# Fitting an antibody to a DUF7352 domain

A surface of strands and loops poses a mixed chemical problem: exposed backbone needs hydrogen-bond partners, nonpolar side chains favor cover, and carboxylates are costly to bury. An antibody Fv faced such a site on a DUF7352 domain-containing protein from Pseudomonadota. All structures and binding changes described here were computed, not measured.

Target sequence: MKTIWKYTLQPDIILEMPAGAEVLSVREQGDEINMWALVDPNAEKEERRFMGFGTGHDVPSAMFKKFIGTAHLQGGSLVFHVFETYL

Starting antibody: VH: QVQLVESGGGVVQPGRSLRLSCAASGFTLSRYYMHWVRQAPGKGLEWVAIIFGSLGYSYYADSVKGRFTISRDNSKNTLHLQMNSLRAEDTAIYYCARDNFYQEGYSLHYGMTVWGQGTTVTVSS VL: QSVLTQPPSVSEAPRQRVTISCSGSSSNDEDMNINWYQQFPGKAPKLLIYYNDERPSGVSDRFSGSKSGTSASLAISGLQSEDEAYYYCAAFRYWLADGVFGGGTKLTVL

Structure prediction before any mutation:
């Protein structure tokens, strides 16, 4: 049985997620950036890494596996782009 | 067991430099958000600096920007605080602390849960 | 940089309930999530409440947190003499690089 879990992100974070978790979306909630994933709660955990970068910042693009989305904090004055990265 | 031990405190004159160390054991330091927090004699806690991520992103309190540098030596599992241009108001006990972020299901946990004993810095003529 | 304001001291009799306030300085602080730390003299701080109202494992349910707008509170029920300590609210917004402690509140158990 699968369900949807919310993960609170940080600018560079390694999360323990159920194996095979499918990332659905990322969005700001207040001053936090949250990510939702479709998970099997009984699957064994694996590590996955997520990083966020401001518009115009230098980025370690060789580490990127997948773009997740863009979040807008503080009414849009701070914009962050979230990627899943290699460990 | 998980432990943090600070060292490198002492008495220095204003304008001089000092380097603090924080030895971590029982965990890999670079996998966590690490903080320096200080407390002046008879005063409250003041956040100083944070370092996180494998690339070593760092941020500082306004009171120390441009003067202090947080860093780590992953081969020795040690956190550092380089303090330059020291002032009398930098006199404090300096703690290192581990921010223990993790999720259990959708239950979120974080905050400074592991602290060292502190090391004392005194800046005086 | 944000400022968190706490009363310098509070006191209350044993077995009673006390609250300690923590106020943000501006409307931008409405989204801050507040942690609370307990500190005994000569000791490192201890995390008591995180994320406004969550308790770490091992913290008594006599301690509770709440937040409304820019104001947060720590409540301690069933006061005991061993609750005499300093209490700090704190907020760290990692995306905003904004970390702050309140000035601290000394709790005296009468």
């Amino acid at each position: 049985m699968k369900t949807i879990w919310k993960y609170t992100l940080q600018p560079d974070i390694i999360l323990e997620m159920p194996a095979g978790a499918e990332v659905l979306s990322v969005r700001e909630q207040g001053d936090e950036i949250n990510m939702w994933a479709l998970v099997d709660p009984n699957a064994e955990k694996e590590e996955r890494r997520f990083m966020g970068f401001g518009t115009g910042h230098d980025v370690p693009s060789a580490m990127f596996k997948k773009f997740i989305g863009t979040a807008h904090l503080q009414g849009g004055s701070l914009v962050f782009h979230v990627f899943e990265t290699y460990l | 067991q998980v432990q943090l031990v600070e060292s490198g405190g002492g008495v220095v004159q204003p304008g001089r430099s000092l380097r603090l160390s924080c030895a971590a054991s029982g965990f890999t330091l670079s996998r966590y958000y690490m903080h320096w927090v200080r407390q002046a004699p008879g005063k409250g806690l003041e956040w100083v600096a944070i370092i996180f991520g494998s690339l070593g992103y760092s941020y500082y309190a306004d009171s120390v920007k441009g003067r202090f540098t947080i860093s780590r030596d992953n081969s020795k599992n040690t956190l550092h605080l380089q303090m330059n241009s020291l002032r009398a108001e930098d006199t404090a006990i300096y703690y290192c602390a581990r921010d223990n972020f993790y999720q259990e299901g959708y239950s979120l946990h974080y905050g400074m849960t592991v602290w060292g004993q502190g090391t004392t810095v005194t800046v005086s003529s | 940089q944000s400022v968190l304001t706490q009363p310098p001291s509070v006191s209350e009799a044993p077995r009673q309930r006390v609250t300690i306030s923590c106020s943000g300085s501006s409307s931008n602080d409405e989204d801050m999530n507040i942690n609370w730390y307990q500190q005994f003299p000569g000791k490192a701080p201890k995390l008591l409440i995180y994320y406004n109202d969550e308790r770490p494992s091992g913290v008594s349910d006599r301690f509770s947190g709440s937040k409304s707008g820019t104001s947060a509170s720590l409540a301690i029920s069933g006061l005991q003499s061993e609750d005499e300590a300093y209490y700090y609210c704190a907020a760290f917004r990692y995306w905003l690089a904004d970390g702050v402690f309140g000035g601290g509140t000394k709790l005296t158990v009468l």

Numbering runs sequentially along each chain. Each variant was built on and compared with the incumbent, the best design up to that point.

## 1. Heavy-chain Ser54 and light-chain Tyr51

This variant put isoleucine in place of heavy-chain Ser54, which hydrogen-bonded to target Asp12 and Arg49, and glutamine in place of light-chain Tyr51, which hydrogen-bonded to target Glu32. The pair appeared to have no effect on predicted binding and was set aside. Isoleucine kept the backbone bond to target Asp12 and lay against Arg49 and Met63, while glutamine found no steady partner. A gain may have offset a loss.

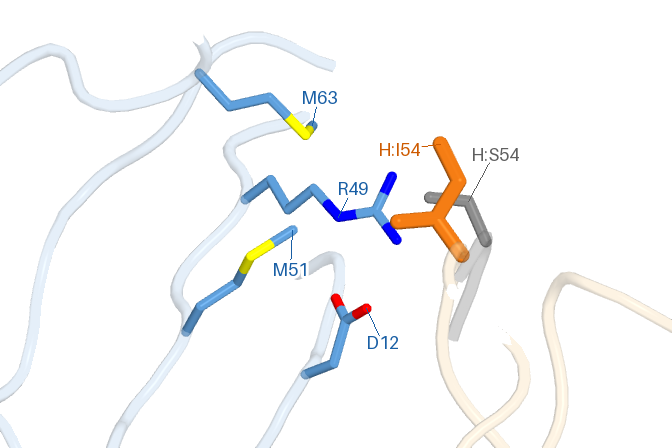
Isoleucine (orange) in place of heavy-chain Ser54 (gray), with target Asp12, Arg49 and Met63 (blue). The close-ups each come from a single predicted structure, whose polar contacts are dashed; some don't hold up in repeat predictions, and the text doesn't count them.

## 2. Heavy-chain Leu108 and light-chain Trp95

Serine went in place of heavy-chain Leu108, which touched target Thr8, and tyrosine in place of light-chain Trp95, which hydrogen-bonded to the target's Leu9 backbone amid Pro11, Ile33, Leu73 and Phe80. The mutations severely compromised predicted affinity and were rejected. No reliable binding geometry emerged. Tyrosine probably could not fill the indole's pocket, though losing the leucine may also have mattered.

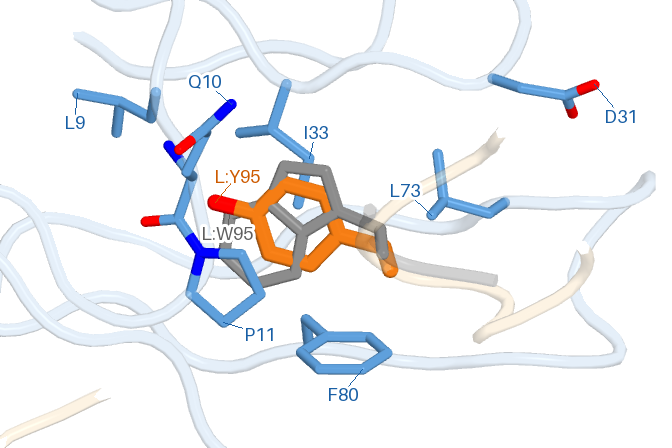
Tyrosine in place of light-chain Trp95, with target Leu9, Pro11, Ile33, Leu73 and Phe80.

## 3. Heavy-chain Tyr57 and light-chain Tyr51

Arginine was tried in place of heavy-chain Tyr57, which rested on target Asp12 and Met51, with lysine in place of light-chain Tyr51, the partner of target Glu32. When both were introduced, the modelled complex was tighter, and this variant became the incumbent. Arginine hydrogen-bonded to the backbone of target Pro11 and Gly52 and leaned on Phe53, while lysine made no lasting contact. A guanidinium group suits exposed carbonyls, a plausible explanation, although neither mutation was tested alone.

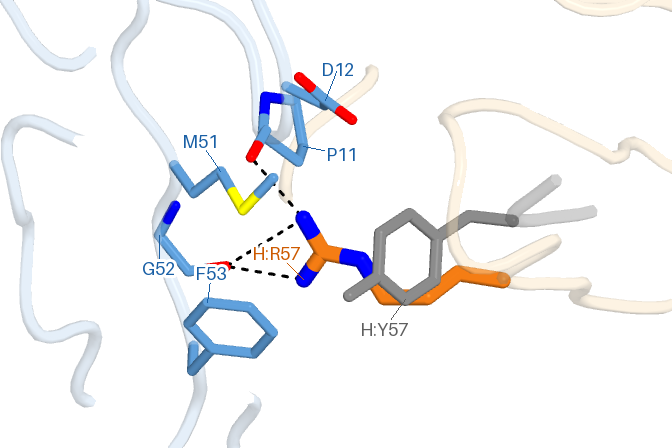
Arginine in place of heavy-chain Tyr57, with target Pro11, Asp12, Met51, Gly52 and Phe53.

## 4. Heavy-chain Tyr106

Proline went in place of heavy-chain Tyr106, a CDR-H3 residue with no consistent target contact. With proline, the binder's engagement was predicted to be enhanced, and the mutation was carried forward. The new ring sat against target Trp5 and Tyr7, and heavy-chain Leu108 regained a lost contact with target Thr8. Proline packs well on aromatic faces and may also have steadied the loop.

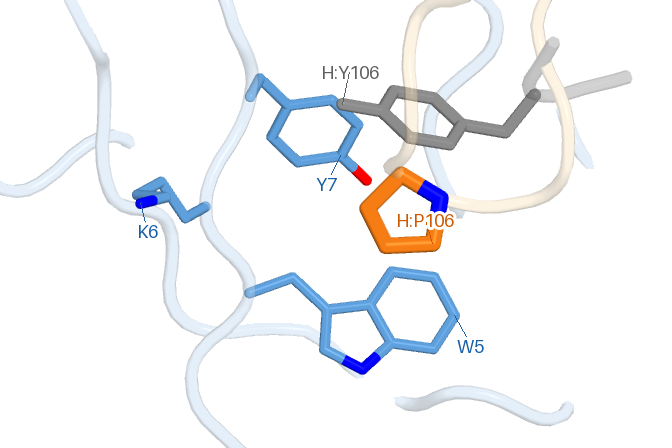
Proline in place of heavy-chain Tyr106, with target Trp5, Lys6 and Tyr7 and the old binder overlaid on the new pose.

## 5. Light-chain Asp31

Asparagine stood in place of light-chain Asp31, which touched target Gly30 and the like-charged target Asp31. This appeared to leave computed binding unchanged, so the incumbent stayed. Asparagine touched only target Gly30. Any relief of repulsion may have been cancelled by the loss of a salt bridge that light-chain Lys51 had by then formed with target Glu32.

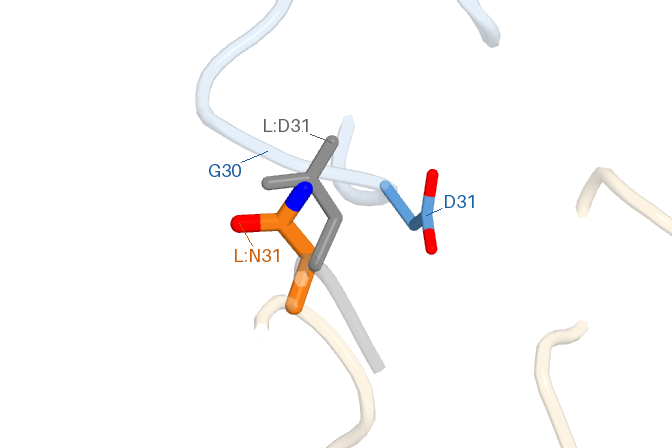
Asparagine in place of light-chain Asp31, with target Gly30 and Asp31.

## 6. Heavy-chain Ser54 and Tyr110

The heavy chain received asparagine in place of Ser54 and aspartate in place of Tyr110, which hydrogen-bonded to target Arg49 and Glu32, respectively. The mutations spared predicted affinity but were not kept. Asparagine held target Arg49 and reached Met63, whereas aspartate only grazed target Gln10, suggesting an even trade.

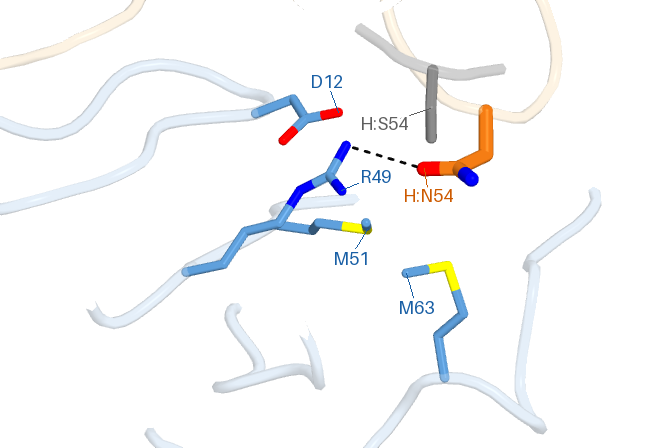
Asparagine in place of heavy-chain Ser54, with target Asp12, Arg49 and Met63.

## 7. Heavy-chain Phe52

Leucine was tried in place of heavy-chain Phe52, which covered target Pro11 and Asp12. When it was introduced, the modelled complex was about as tight, and phenylalanine stayed. Leucine still touched target Pro11, so nonpolar bulk may matter more here than an aromatic ring.

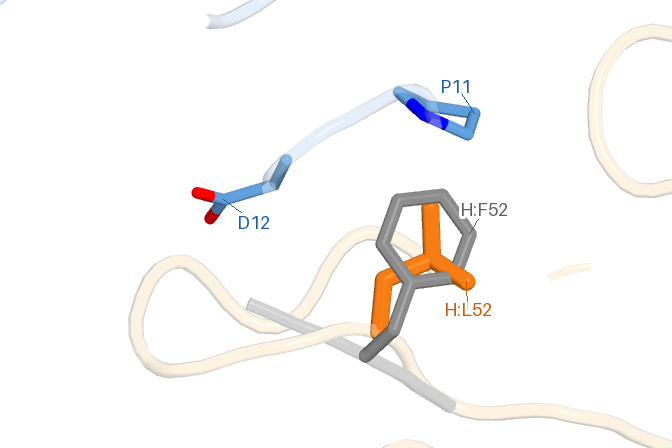
Leucine in place of heavy-chain Phe52, with target Pro11 and Asp12.

## 8. Heavy-chain Pro106 and light-chain Tyr94

This variant carried tryptophan in place of heavy-chain Pro106, which met target Trp5 and Tyr7, and asparagine in place of light-chain Tyr94, which met target Gln10. With both, engagement was expected to be greatly impaired, and the incumbent stood. The antibody could no longer be placed with confidence. Added bulk in one loop, a missing ring in the other, or both could have been responsible.

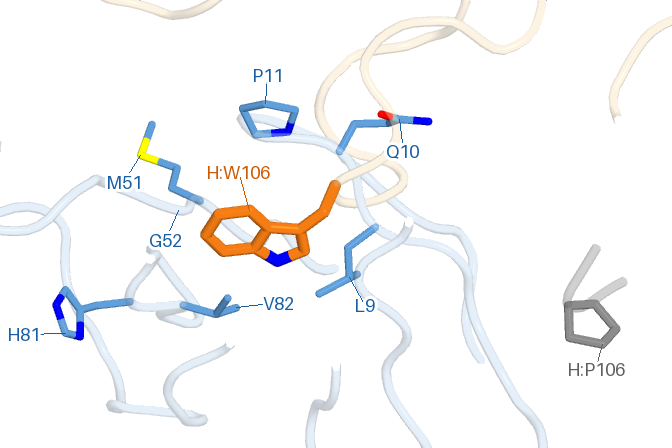
Tryptophan in place of heavy-chain Pro106, overlaid on the earlier design's pose, with target Leu9, Gln10, Pro11, Met51 and His81.

## 9. Heavy-chain Tyr33

Phenylalanine went in place of heavy-chain Tyr33, which lay against target Pro11 and Asp12 and hydrogen-bonded to the latter's backbone. This appeared to impair predicted binding and was discarded. The ring now touched target Gln10 instead, and several CDR-H3 contacts shifted. Since only a hydroxyl was removed, its hydrogen bond probably helped hold the interface in register.

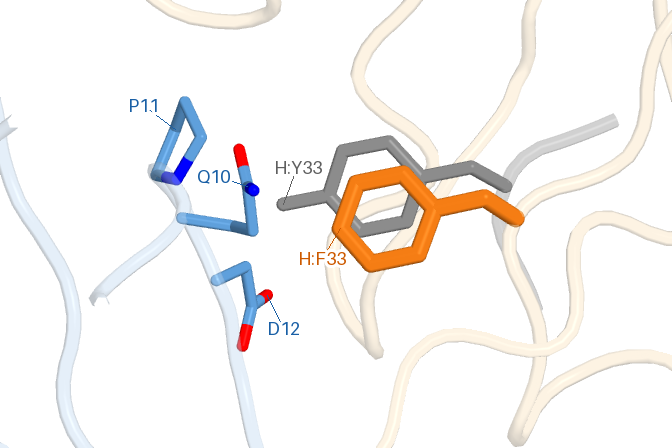
Phenylalanine in place of heavy-chain Tyr33, with target Gln10, Pro11 and Asp12.

## 10. Heavy-chain Phe101

Tyrosine stood in place of heavy-chain Phe101, which rested on target Gln10. The mutation left computed affinity about the same and was not adopted. Tyrosine added a hydrogen bond to the target's Thr8 backbone and touched its Ile13. A hydroxyl must shed water to form such a bond, which may have consumed the gain.

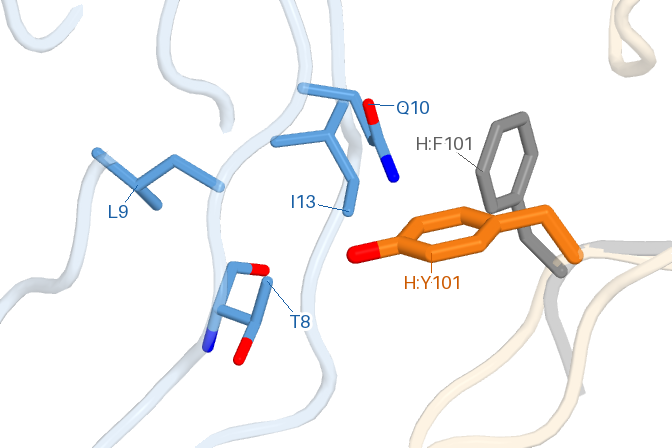
Tyrosine in place of heavy-chain Phe101, with target Thr8, Gln10 and Ile13.

## 11. Heavy-chain Arg57 and Gly105

The heavy chain took isoleucine in place of Arg57, which bonded to the backbone of target Pro11 and Gly52, and serine in place of Gly105, which brushed target Tyr7. When these were introduced, the modelled complex was weaker, and neither was kept. Serine reached target Trp5, but isoleucine held no steady contact. Its short, nonpolar side chain cannot reproduce arginine's hydrogen bonds, a likely cost, though serine may have contributed.

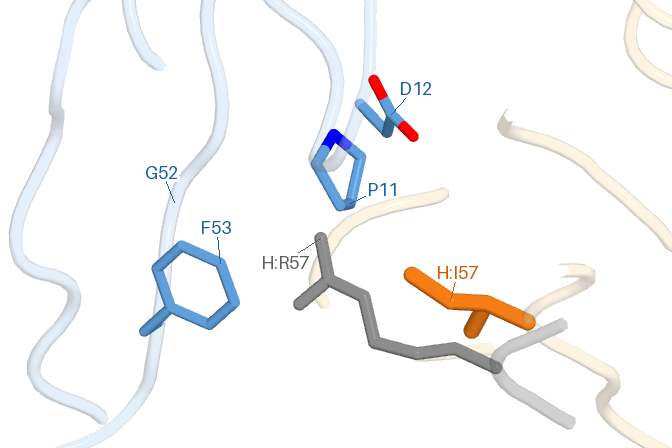
Isoleucine in place of heavy-chain Arg57, with target Pro11, Gly52 and Phe53.

## 12. Heavy-chain Tyr33 and light-chain Lys51

Phenylalanine in place of heavy-chain Tyr33, the backbone partner of target Asp12, was combined with arginine in place of light-chain Lys51, then salt-bridged to target Glu32. With this pair, engagement was predicted to be impaired, so the incumbent remained. Arginine kept the bridge but approached the positive target Lys6. Phenylalanine touched target Gln10 and Pro11 without the hydrogen bond, a loss that arginine apparently could not repair.

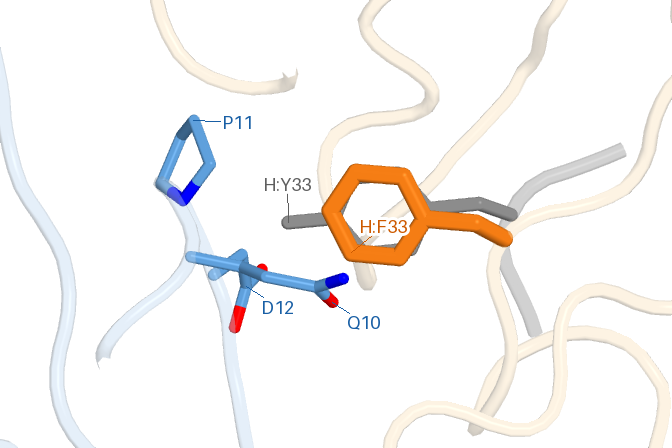
Phenylalanine in place of heavy-chain Tyr33, beside target Gln10, Pro11 and Asp12.

## 13. Light-chain Asn28 and Tyr94

The light chain received tyrosine in place of Asn28, which skimmed target Gln74, and histidine in place of Tyr94, which lay on target Gln10. Together they appeared to impair computed binding severely and were dropped. Each new ring packed against its predecessor's neighbor, so the contacts did not explain the result.

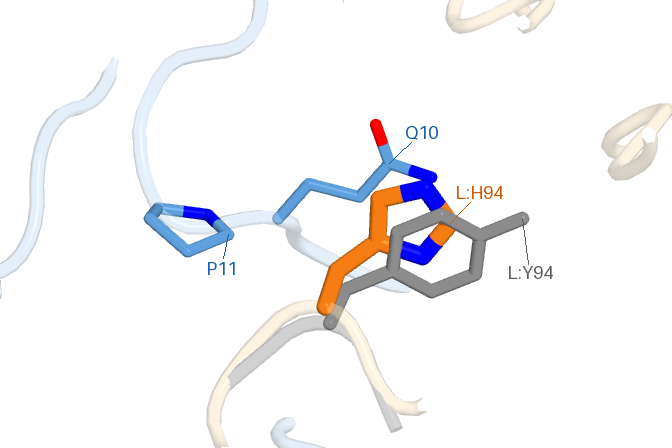
Histidine in place of light-chain Tyr94, with target Gln10 and Pro11.

## 14. Heavy-chain Tyr33 and Gly53

Arginine went in place of heavy-chain Tyr33, which bonded to the target's Asp12 backbone, and glutamate in place of heavy-chain Gly53, which scarcely reached that aspartate. The mutations sharply compromised predicted affinity and were rejected. Arginine touched only target Gln10, and glutamate stayed at the fringe of target Asp12. Repulsion between carboxylates may have compounded the lost hydrogen bond.

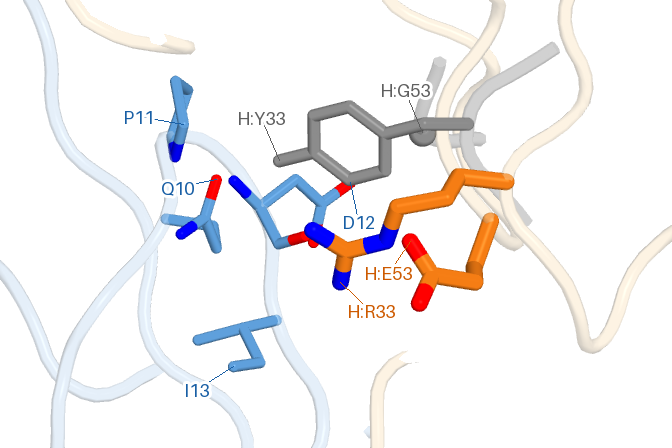
Arginine and glutamate in place of heavy-chain Tyr33 and Gly53, with target Gln10 through Ile13.

## 15. Heavy-chain Ser54 and Glu104

The heavy chain took isoleucine in place of Ser54, which hydrogen-bonded to target Arg49, and lysine in place of Glu104, which had no regular target partner. When both were introduced, the modelled complex was tighter, making this the incumbent. Isoleucine settled against target Pro60 and Met63, lysine met target Glu16, and heavy-chain Phe101 paired its backbone with that of target Ile14. Nonpolar packing and a better charge match may both have helped. The same isoleucine had brought no net gain in variant 1, so it could not be credited alone.

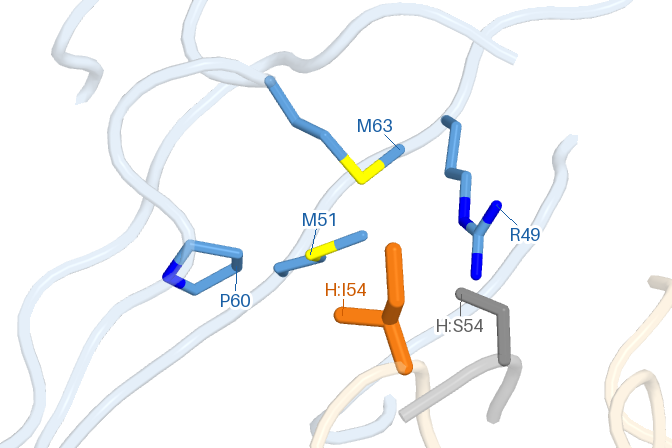
Isoleucine in place of heavy-chain Ser54, with target Arg49, Pro60 and Met63.

## 16. Heavy-chain Asn100 and light-chain Tyr94

Glutamine stood in place of heavy-chain Asn100, which grazed target Gln10, and phenylalanine in place of light-chain Tyr94, which covered target Gln10 and Pro11. With these, engagement was expected to be impaired, and the incumbent held. Phenylalanine kept the ring contacts, glutamine found no stable partner, and heavy-chain Phe101 lost its backbone bond to target Ile14. Either mutation might have nudged CDR-H3 out of alignment.

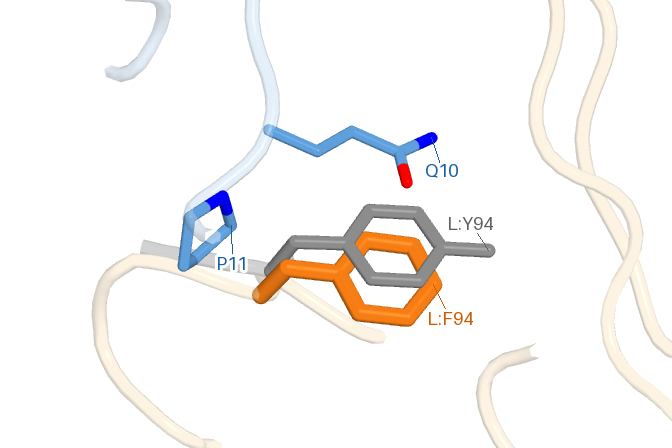
Phenylalanine in place of light-chain Tyr94, with target Gln10 and Pro11.

## 17. Heavy-chain Gly105 and light-chain Asp31

Alanine went in place of heavy-chain Gly105, which brushed target Tyr7 and Glu16, and glutamate in place of light-chain Asp31, which skimmed target Gly30 through Glu32. The pair appeared not to affect predicted binding and was left out. Alanine made no persistent contact and glutamate rested on target Gly30, suggesting that both positions were peripheral.

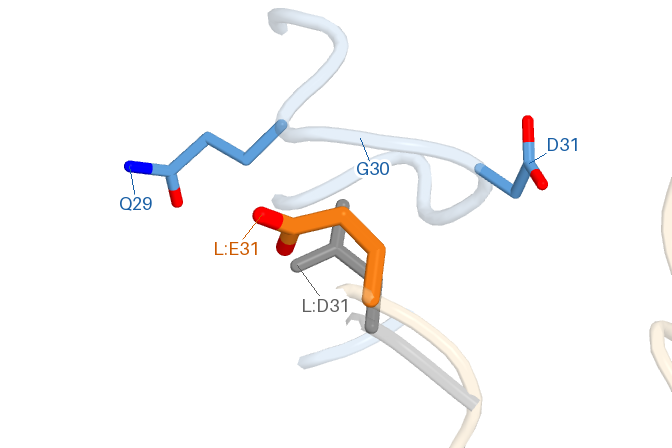
Glutamate in place of light-chain Asp31, with target Gln29, Gly30 and Asp31.

## The resulting antibody

Variant 15 was the best overall, with predicted binding far better than that of the starting antibody. It carried the new residues Ile54, Arg57, Lys104 and Pro106 in the heavy chain and Lys51 in the light chain.

Final antibody: VH: QVQLVESGGGVVQPGRSLRLSCAASGFTLSRYYMHWVRQAPGKGLEWVAIIFGILGRSYYADSVKGRFTISRDNSKNTLHLQMNSLRAEDTAIYYCARDNFYQKGPSLHYGMTVWGQGTTVTVSS VL: QSVLTQPPSVSEAPRQRVTISCSGSSSNDEDMNINWYQQFPGKAPKLLIYKNDERPSGVSDRFSGSKSGTSASLAISGLQSEDEAYYYCAAFRYWLADGVFGGGTKLTVL

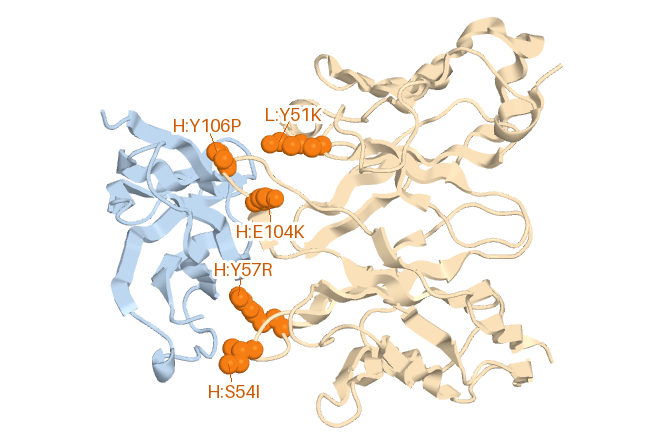
The final complex, with the target pale blue, the antibody pale orange and the side chains that differ from the start as orange spheres.

## What this target wants from a binder

The predictions favored a binder that satisfied the target's exposed backbone. Heavy-chain Tyr33 offered its hydroxyl to target Asp12, heavy-chain Arg57 reached target Pro11 and Gly52, and heavy-chain Phe101 and Gln103 paired their backbones with the target strand at Ile14 and Glu16. Light-chain Trp95 combined a bond to target Leu9 with extensive hydrophobic packing, beside light-chain Tyr94.

Around this core, the models favored proline at heavy-chain 106 against target Trp5 and Tyr7 and, as a pair, a nonpolar side chain at heavy-chain 54 and a positive one at 104. Light-chain Arg93 and Asn33 supplied partners for the acidic target Asp31 and Glu32. Conservative changes seemed tolerated at heavy-chain 52 and 101 and light-chain 31.

The clearest thing to avoid was removing the hydroxyl of heavy-chain Tyr33. Every variant that replaced light-chain Tyr94 or Trp95, or heavy-chain Arg57 or Pro106, also lost predicted affinity, although each carried a second mutation. The predictions therefore favored keeping those side chains and seeking gains around them.